The target was the CUB domain of the cubilin homolog from Drosophila melanogaster.

Target sequence: CNGMLSAQSGRLRYPPEGTGYEHNAQCAWVIRTNESLVVNVTFNSFDVEDSTECRFDWLQINDGRSAAAQIIGRYCGNHLPHGGNIVSSGNQLYLWFRSDNSTAKEGFDLTWNSM

Starting nanobody, numbered sequentially along the chain: EVQLVESGGGLVQPGGSLTLSCAASGSGYIVIRSAWYRQAPGKKRELVAGIRRSGSAVYMDSVKGRFTISRDNAKNSVYLQMNSLRAEDTAVYYCAAVFQPISNPLRRFVYWGQGTLVTVSS

This is the structural model for those sequences.
Amino acid sequence: CNGMLSAQSGRLRYPPEGTGYEHNAQCAWVIRTNESLVVNVTFNSFDVEDSTECRFDWLQINDGRSAAAQIIGRYCGNHLPHGGNIVSSGNQLYLWFRSDNSTAKEGFDLTWNSM
Amino acid sequence: EVQLVESGGGLVQPGGSLTLSCAASGSGYIVIRSAWYRQAPGKKRELVAGIRRSGSAVYMDSVKGRFTISRDNAKNSVYLQMNSLRAEDTAVYYCAAVFQPISNPLRRFVYWGQGTLVTVSS
């Protein structure tokens, strides 16, 4: 559940089978496009265990290549992240998913394109 | 509220030239990237050329050397100079821009123009 996603457009569904995410997951993805373009992400679904300040399970999205980049947000619960759409300032977005050892939900499904 | 206003499309003979323009308006935003896309009947919309606020540009291979994208930051406008036009350039051309709100830079969004038809035909 890690990867460099370098296609001009695509879909990321975690878990890929749609059977609920695993306990104790630590997953990271980088979506990377041409350096002159931006990444445009649209969420199709999102269901991650809700908690105060998303301290147990979360999807965090950074505006850049790593967790050191500007944090766009950390998301949990059953509302689409960021109103359902995220656009990077540069050519990369970093996605970091974490789950604890209890309660798992359906995960997330997103598409991206290069703009 | 934002707007993109496209102009410059029309009918032109093969070998001819057109200039497309796209003016962005709206307060409280900056435009960090602009691009021209096109869509011919039965085909997917494809990137023709894009330009960053810095002036860095990218072109699809089939238009390199014939098309030039440029921007005027003072007017918030982007231009596509199309030279040596061919029949396969016939399409609806769309301007797209990435707007970044000044007060909340993380809430960037893409806005699309309505399209302008370019027909290359004898």

All structures and binding outcomes described here were computed rather than measured.

## Design 1: R33I

The substitution R33I, in CDR1, increased predicted affinity over the starting nanobody. Arg33 had hydrogen-bonded to the backbone of target Ser36 and rested against target Leu37 and Met115. Isoleucine gave up the bond and lay against target Leu37 and Val38, while binder Val58 and Val98 gained contacts with target Asn34 and Val87, respectively. A compact side chain probably suited this largely nonpolar patch better than a long, charged one. The design became the incumbent.

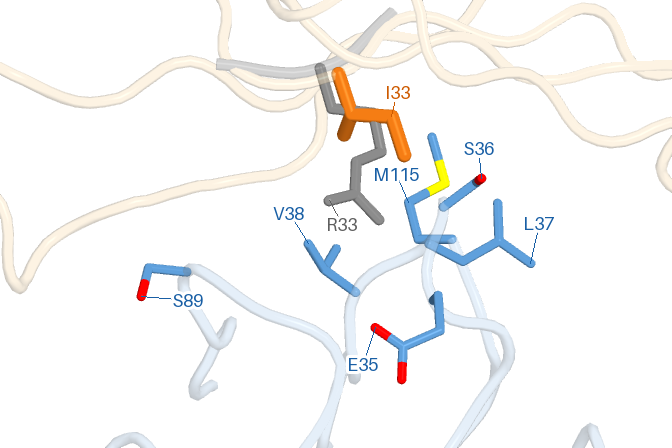
R33I near target Ser36, Leu37, Val38 and Met115, with the old side chain gray, the new one orange and target residues blue. In every panel, a dashed line is a polar contact in that particular model; only those that persist from model to model count as bonds in the text.

## Design 2: S56R

With S56R in CDR2, predicted affinity was essentially unchanged. The serine's hydrogen bond to target Ser36 gave way to packing there and a salt bridge with target Glu35. Charges pay a price for leaving water, so the exchange may have been an even one. The incumbent stayed.

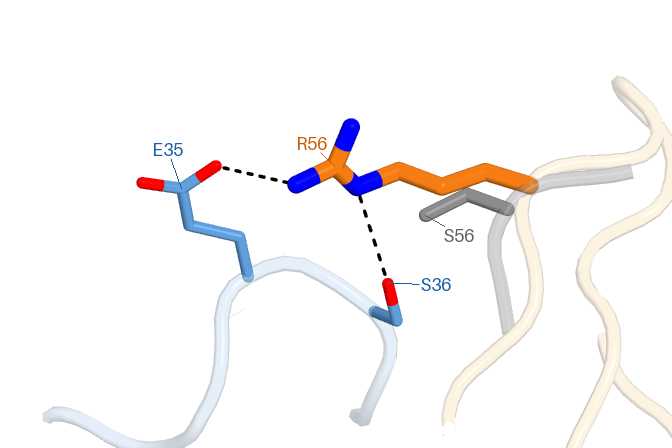
S56R beside target Glu35 and Ser36.

## Design 3: S56Y, A57K and V58L

A design combining S56Y, A57K and V58L in CDR2 ranked lower than the incumbent. Tyr56 lost the hydrogen bond to target Ser36, and Lys57, like the alanine before it, only grazed that residue. Leu58 kept valine's contacts with target Asn34, Ser36 and Leu37, while binder Val98 parted from target Val87. The added bulk found no new partners, though no single substitution could be blamed.

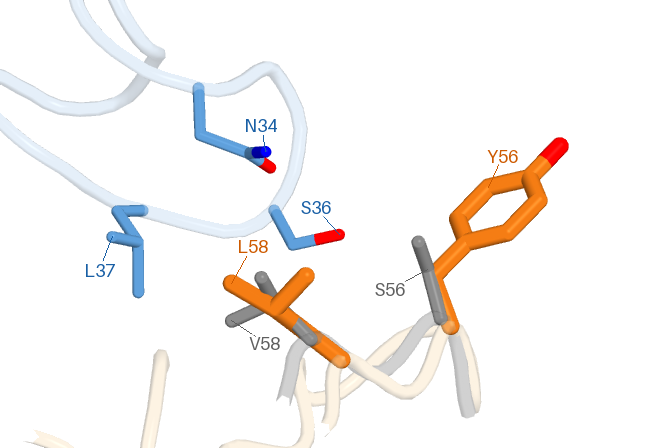
V58L and S56Y with target Asn34, Ser36 and Leu37.

## Design 4: V98T

Predicted affinity fell with V98T in CDR3. Valine had rested on target Val87, whereas threonine met target Val38 instead. The two side chains are similar in shape, which suggested that the cost lay in bringing a hydroxyl into nonpolar surroundings.

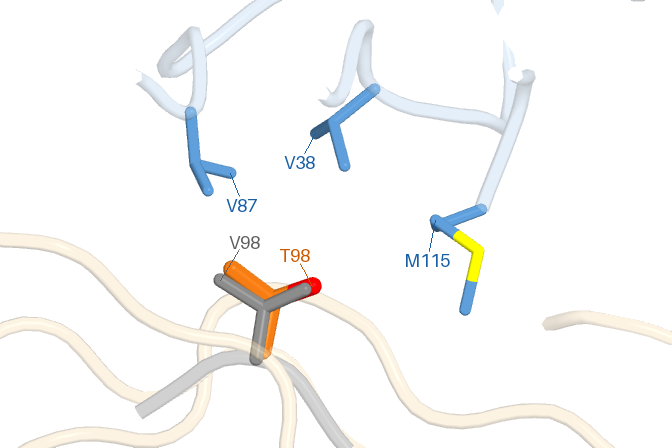
V98T among target Val38, Val87 and Met115.

## Design 5: I33N, S103R and R107Y

Together, I33N in CDR1 and S103R and R107Y in CDR3 gave a design that was superior by the score. Asn33 left target Leu37 but kept the contact with Val38 and formed hydrogen bonds to the target backbone at Ser36 and Met115. Binder position 103 had no persistent partner before or after. Tyr107 still lay against target His82, without arginine's bond to its backbone.

The short amide of Asn33, able both to donate and to accept hydrogen bonds, was a plausible source of the gain, but this design did not isolate it. All three substitutions passed into the new incumbent.

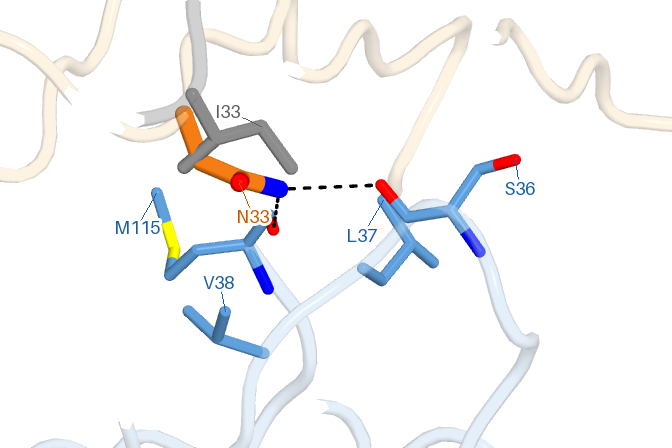
I33N with target Ser36, Leu37, Val38 and Met115.

## Design 6: L106Q

The CDR3 substitution L106Q decreased predicted affinity. The binder's backbone hydrogen bond to target His82 survived, but leucine's packing against target Gln70 and Ile72 disappeared. Polar glutamine was apparently a poor replacement for a hydrocarbon side chain on that surface.

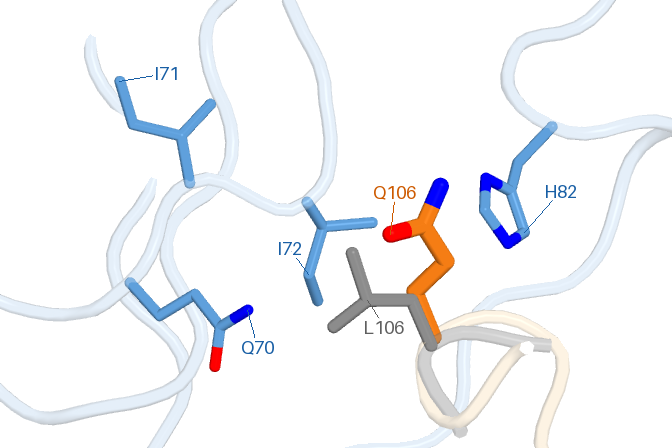
L106Q near target Gln70, Ile71, Ile72 and His82.

## Design 7: S56R

Repeated on the incumbent from design 5, S56R ranked about level with it. Arginine again formed a salt bridge with target Glu35 at the expense of serine's hydrogen bond to target Ser36. The charge pair brought no evident net benefit, and Ser56 was retained.

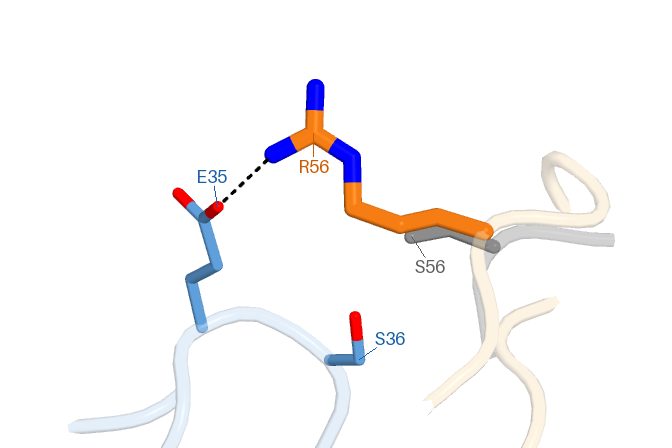
S56R with target Glu35 and Ser36.

## Design 8: V110Y

Predicted affinity fell steeply with V110Y in CDR3. Tyrosine touched the same target residues as valine, Asn40 and Met115, but the interface changed elsewhere. Binder Tyr37 lost target Met115, binder Val98 lost target Val87, and binder Arg52 lost its bond to the backbone of target Glu35. Although binder Ile32 gained target Ser89, the pattern suggested that the large ring had disturbed the nanobody's seating.

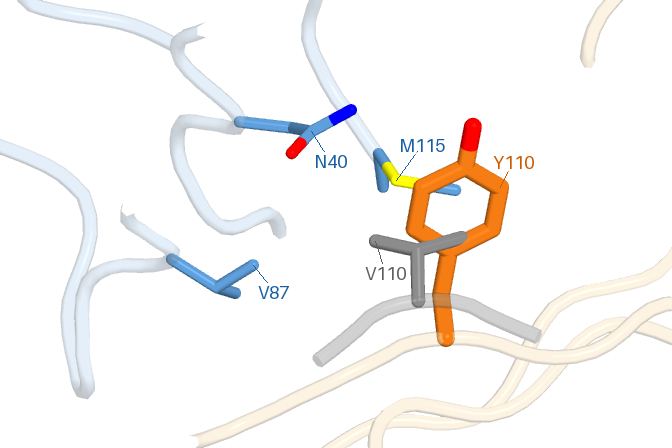
V110Y beside target Asn40, Val87 and Met115.

## Design 9: V98M

The design carrying V98M in CDR3 ranked far lower. Valine had spanned target Val87 and Met115; methionine contacted Val87 and Val38. Around it, binder Asn33 shifted from target Val38 to Met115, binder Tyr37 moved from Met115 to target Asn113, and binder Ala96 reached Met115. Binder Ser56 also lost its hydrogen bond. Taken with V98T, this implied that the site required a side chain both nonpolar and short.

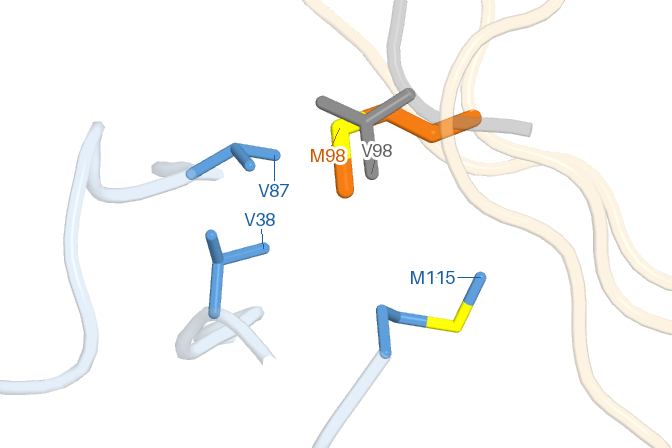
V98M among target Val38, Val87 and Met115.

## Design 10: V110A

With V110A, predicted affinity was lower than the incumbent's. Alanine still touched target Met115 but no longer reached Asn40, and binder Tyr37 lost its contact with Met115. Valine thus seemed to fill a space that alanine left partly empty and tyrosine overcrowded.

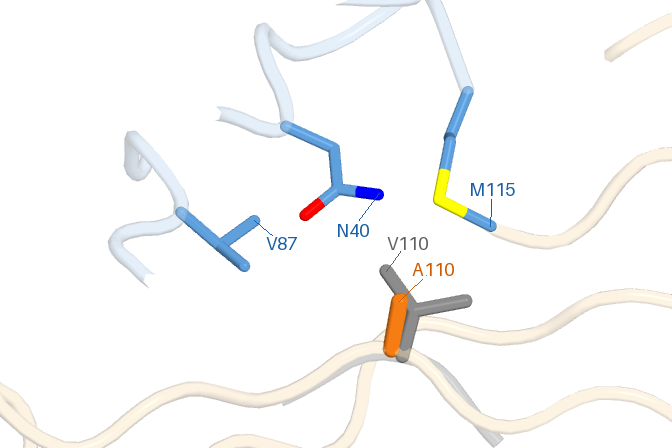
V110A beside target Asn40, Val87 and Met115.

## Design 11: N33R

Restoring the original CDR1 arginine through N33R made the design inferior by the score. Arg33 preserved asparagine's bonds to the target backbone at Ser36 and Met115, and extended its packing from Val38 to target Ser36, Leu37 and Met115. The contacts therefore did not explain the decline. One possible cost was confining a flexible, charged side chain without an acidic partner.

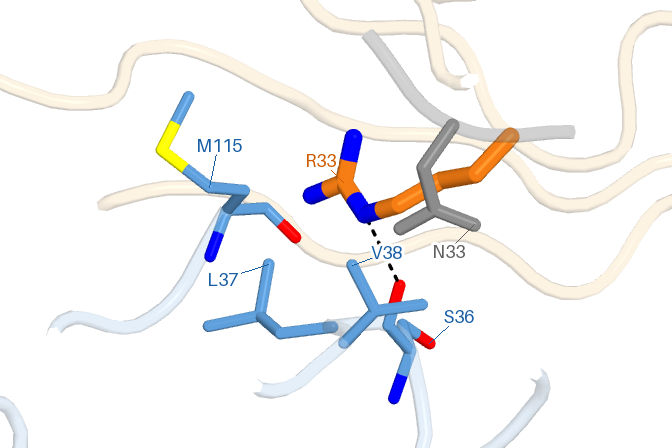
N33R with target Ser36, Leu37, Val38 and Met115.

## Design 12: S56R, L106V and R108Y

Predicted affinity decreased sharply when S56R in CDR2 was joined by L106V and R108Y in CDR3. Arg56 touched target Ser36 without a hydrogen bond. Val106 lost leucine's hold on target Gln70, Ile72 and His82. Tyr108 stayed against target Val87 and Ser89 but forfeited arginine's salt bridge with Asp63, its bond to the Val87 backbone and its contact with Ser88. Target Met115 also exchanged binder Tyr37 for Ala96.

Since S56R alone had been neutral, the CDR3 substitutions were the likelier cause, in unknown proportions.

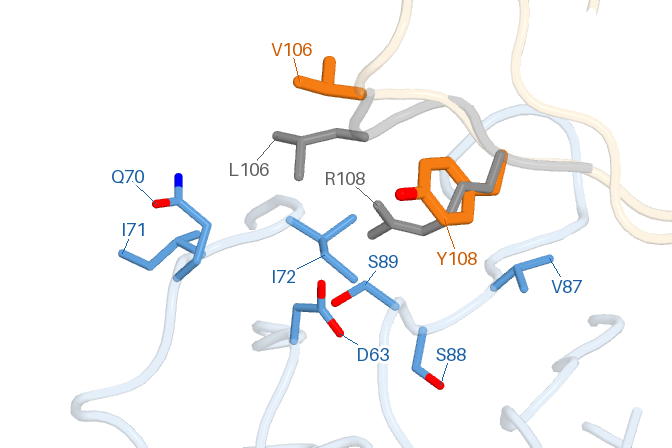
R108Y and L106V near target Asp63, Gln70, Ile72, Val87 and Ser89.

## Design 13: A35R

The CDR1 substitution A35R produced a design that ranked much lower. Ala35 had simply rested on target Met115. Arginine added contact with target Leu37 and bonded to the backbone of Ser36 and Met115, but binder Asn33 lost its bond to Ser36 and its contact with target Val38, and binder Val58 left target Asn34. The arginine appeared to compete for a site that Asn33 already served.

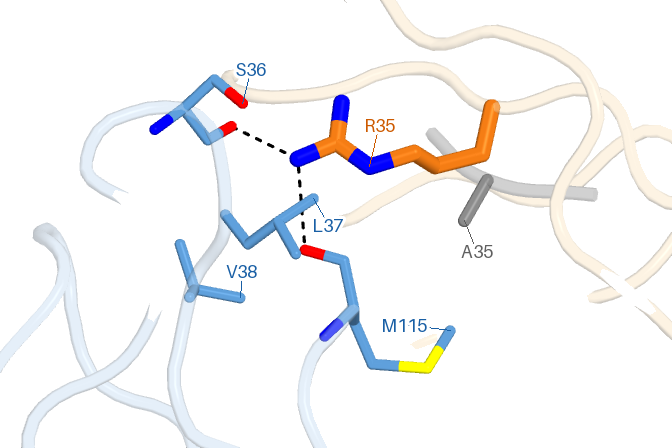
A35R with target Ser36, Leu37, Val38 and Met115.

## Design 14: I32N, A35W and Y107H

The combination of I32N and A35W in CDR1 with Y107H in CDR3 was far inferior by the score. In the incumbent, Ile32 had brushed target Ser88 and Ser89, Ala35 had met target Met115, and Tyr107 had lain against target His82. The variant could not be placed reliably on the target, so its contacts were unknown. Crowding by tryptophan was a reasonable but unproven explanation.

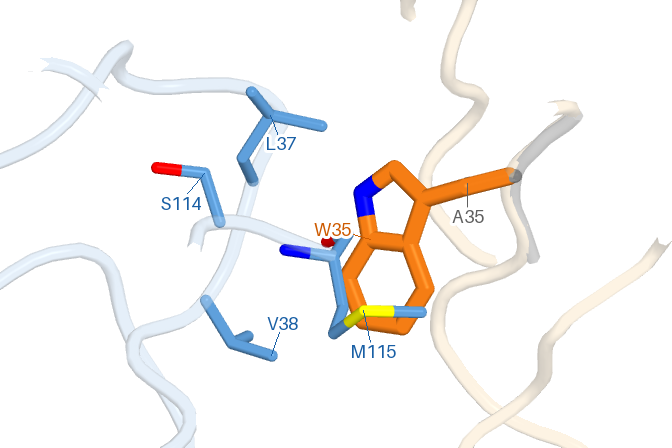
A35W, with the variant laid onto the earlier design's pose, near target Leu37, Val38, Ser114 and Met115.

## Design 15: V58A

Predicted affinity rose with V58A in CDR2. Alanine kept valine's contacts with target Asn34 and Leu37 and relinquished the one with Ser36. The backbone of neighboring binder Ala57 now hydrogen-bonded to that serine, and binder Ala96 met target Met115. Trimming the side chain may have let CDR2 settle closer to the target loop. This design became the incumbent.

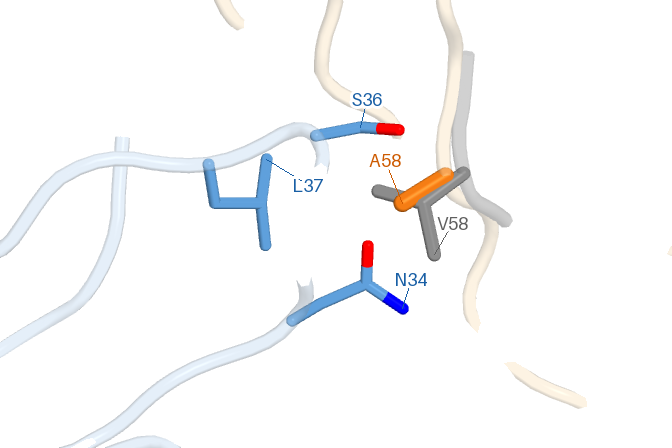
V58A beside target Asn34, Ser36 and Leu37.

## Design 16: A35W, R52H and L106N

With A35W, R52H and L106N, one in each CDR, predicted affinity was much lower. No dependable binding arrangement emerged, leaving only the old contacts as a guide. Ala35 had adjoined target Met115, Arg52 had bonded to the target backbone at Glu35, Leu37 and Ser89, and Leu106 had covered target Ile72. Tryptophan's bulk, histidine's shorter reach and asparagine's polarity could each have contributed.

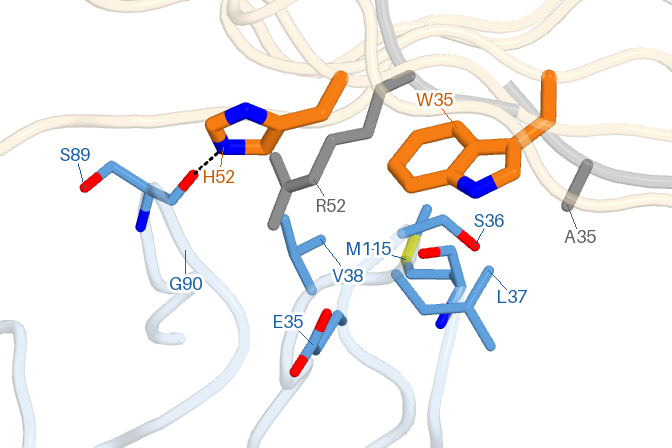
R52H and A35W near target Glu35, Ser36, Leu37, Ser89 and Met115.

## Design 17: A57S

The CDR2 substitution A57S left predicted affinity about where it was. Residue 57 bonded to target Ser36 through its own backbone in both designs, which probably made the added hydroxyl unimportant. Binder Leu47 lost contact with target Gln8 at no evident cost, and the incumbent was kept.

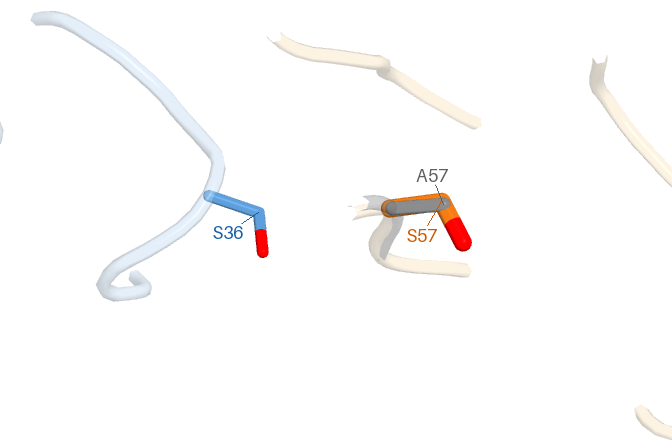
A57S beside target Ser36.

## Design 18: N33W

The design with N33W in CDR1 ranked lower. Tryptophan bonded to the backbone of target Ser36 and spread over Leu37, Val38 and Met115, but lacked asparagine's bond to the Met115 backbone. Among other shifts, binder Arg52 gained a bond to the backbone of target Gly90, while binder Ala35 lost Met115 and binder Tyr37 lost its bond to the backbone of target Ser114. The indole seemed to gain its packing at its neighbors' expense.

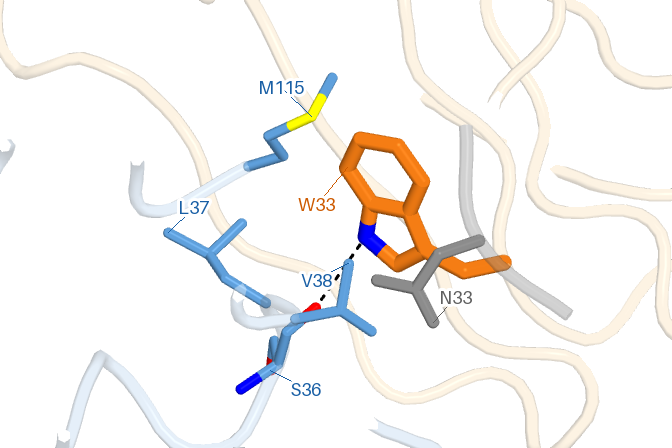
N33W with target Ser36, Leu37, Val38 and Met115.

## Design 19: N33I

Predicted affinity decreased with N33I. Isoleucine again lay against target Leu37 and Val38, without asparagine's bonds to the backbone of Ser36 and Met115. Binder Ala58 lost target Asn34, and binder Leu47 moved from target Gln8 to Leu37. This single reversal supported a contribution from Asn33 in design 5: compactness may have favored isoleucine over arginine, but asparagine offered hydrogen bonding as well.

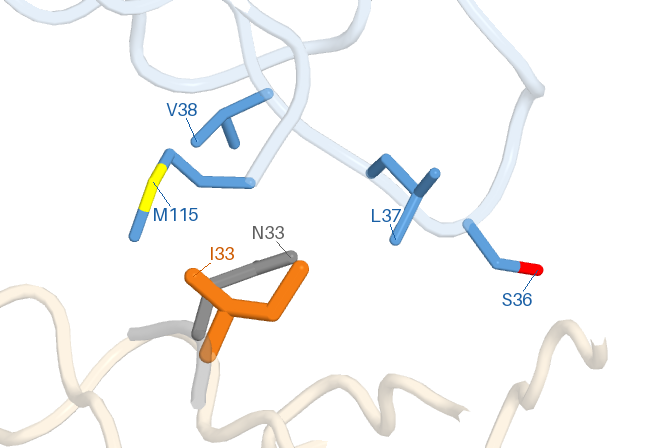
N33I with target Ser36, Leu37, Val38 and Met115.

## The final design and the target's preferences

Design 15 was the best overall and ranked far higher than the starting nanobody. It differed from the start by R33N, V58A, S103R and R107Y, and its interface was predicted with confidence.

Final sequence: EVQLVESGGGLVQPGGSLTLSCAASGSGYIVINSAWYRQAPGKKRELVAGIRRSGSAAYMDSVKGRFTISRDNAKNSVYLQMNSLRAEDTAVYYCAAVFQPIRNPLYRFVYWGQGTLVTVSS

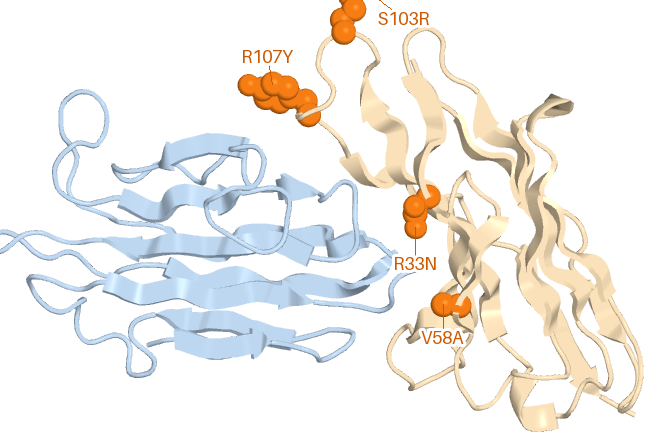
The whole final complex, with the target pale blue, the binder pale orange and side chains that differ from the start as orange spheres.

The predictions favored a close-fitting enclosure for target Met115, built from binder Ala35, Ala96, Val98 and Val110 and the framework residues Tyr37 and Trp112. Alanine was preferred to arginine at position 35, and valine to every alternative tried at 98 and 110.

Beside this core, they favored hydrogen bonds to the target backbone, from a short amide at binder position 33 and from Arg52, together with a small side chain at 58. In CDR3, nonpolar Leu106 suited target Ile72, and positively charged Arg108 paired with target Asp63, although Arg52 and Arg108 were replaced only in combinations. Positions 56 and 57 tolerated the single substitutions tried, without benefit.

The changes to avoid were added bulk at binder positions 33, 35, 98 and 110, polar side chains at 98 and 106, and shortening of Val110. New contacts were generally of little predicted value when they displaced those that neighboring residues already made.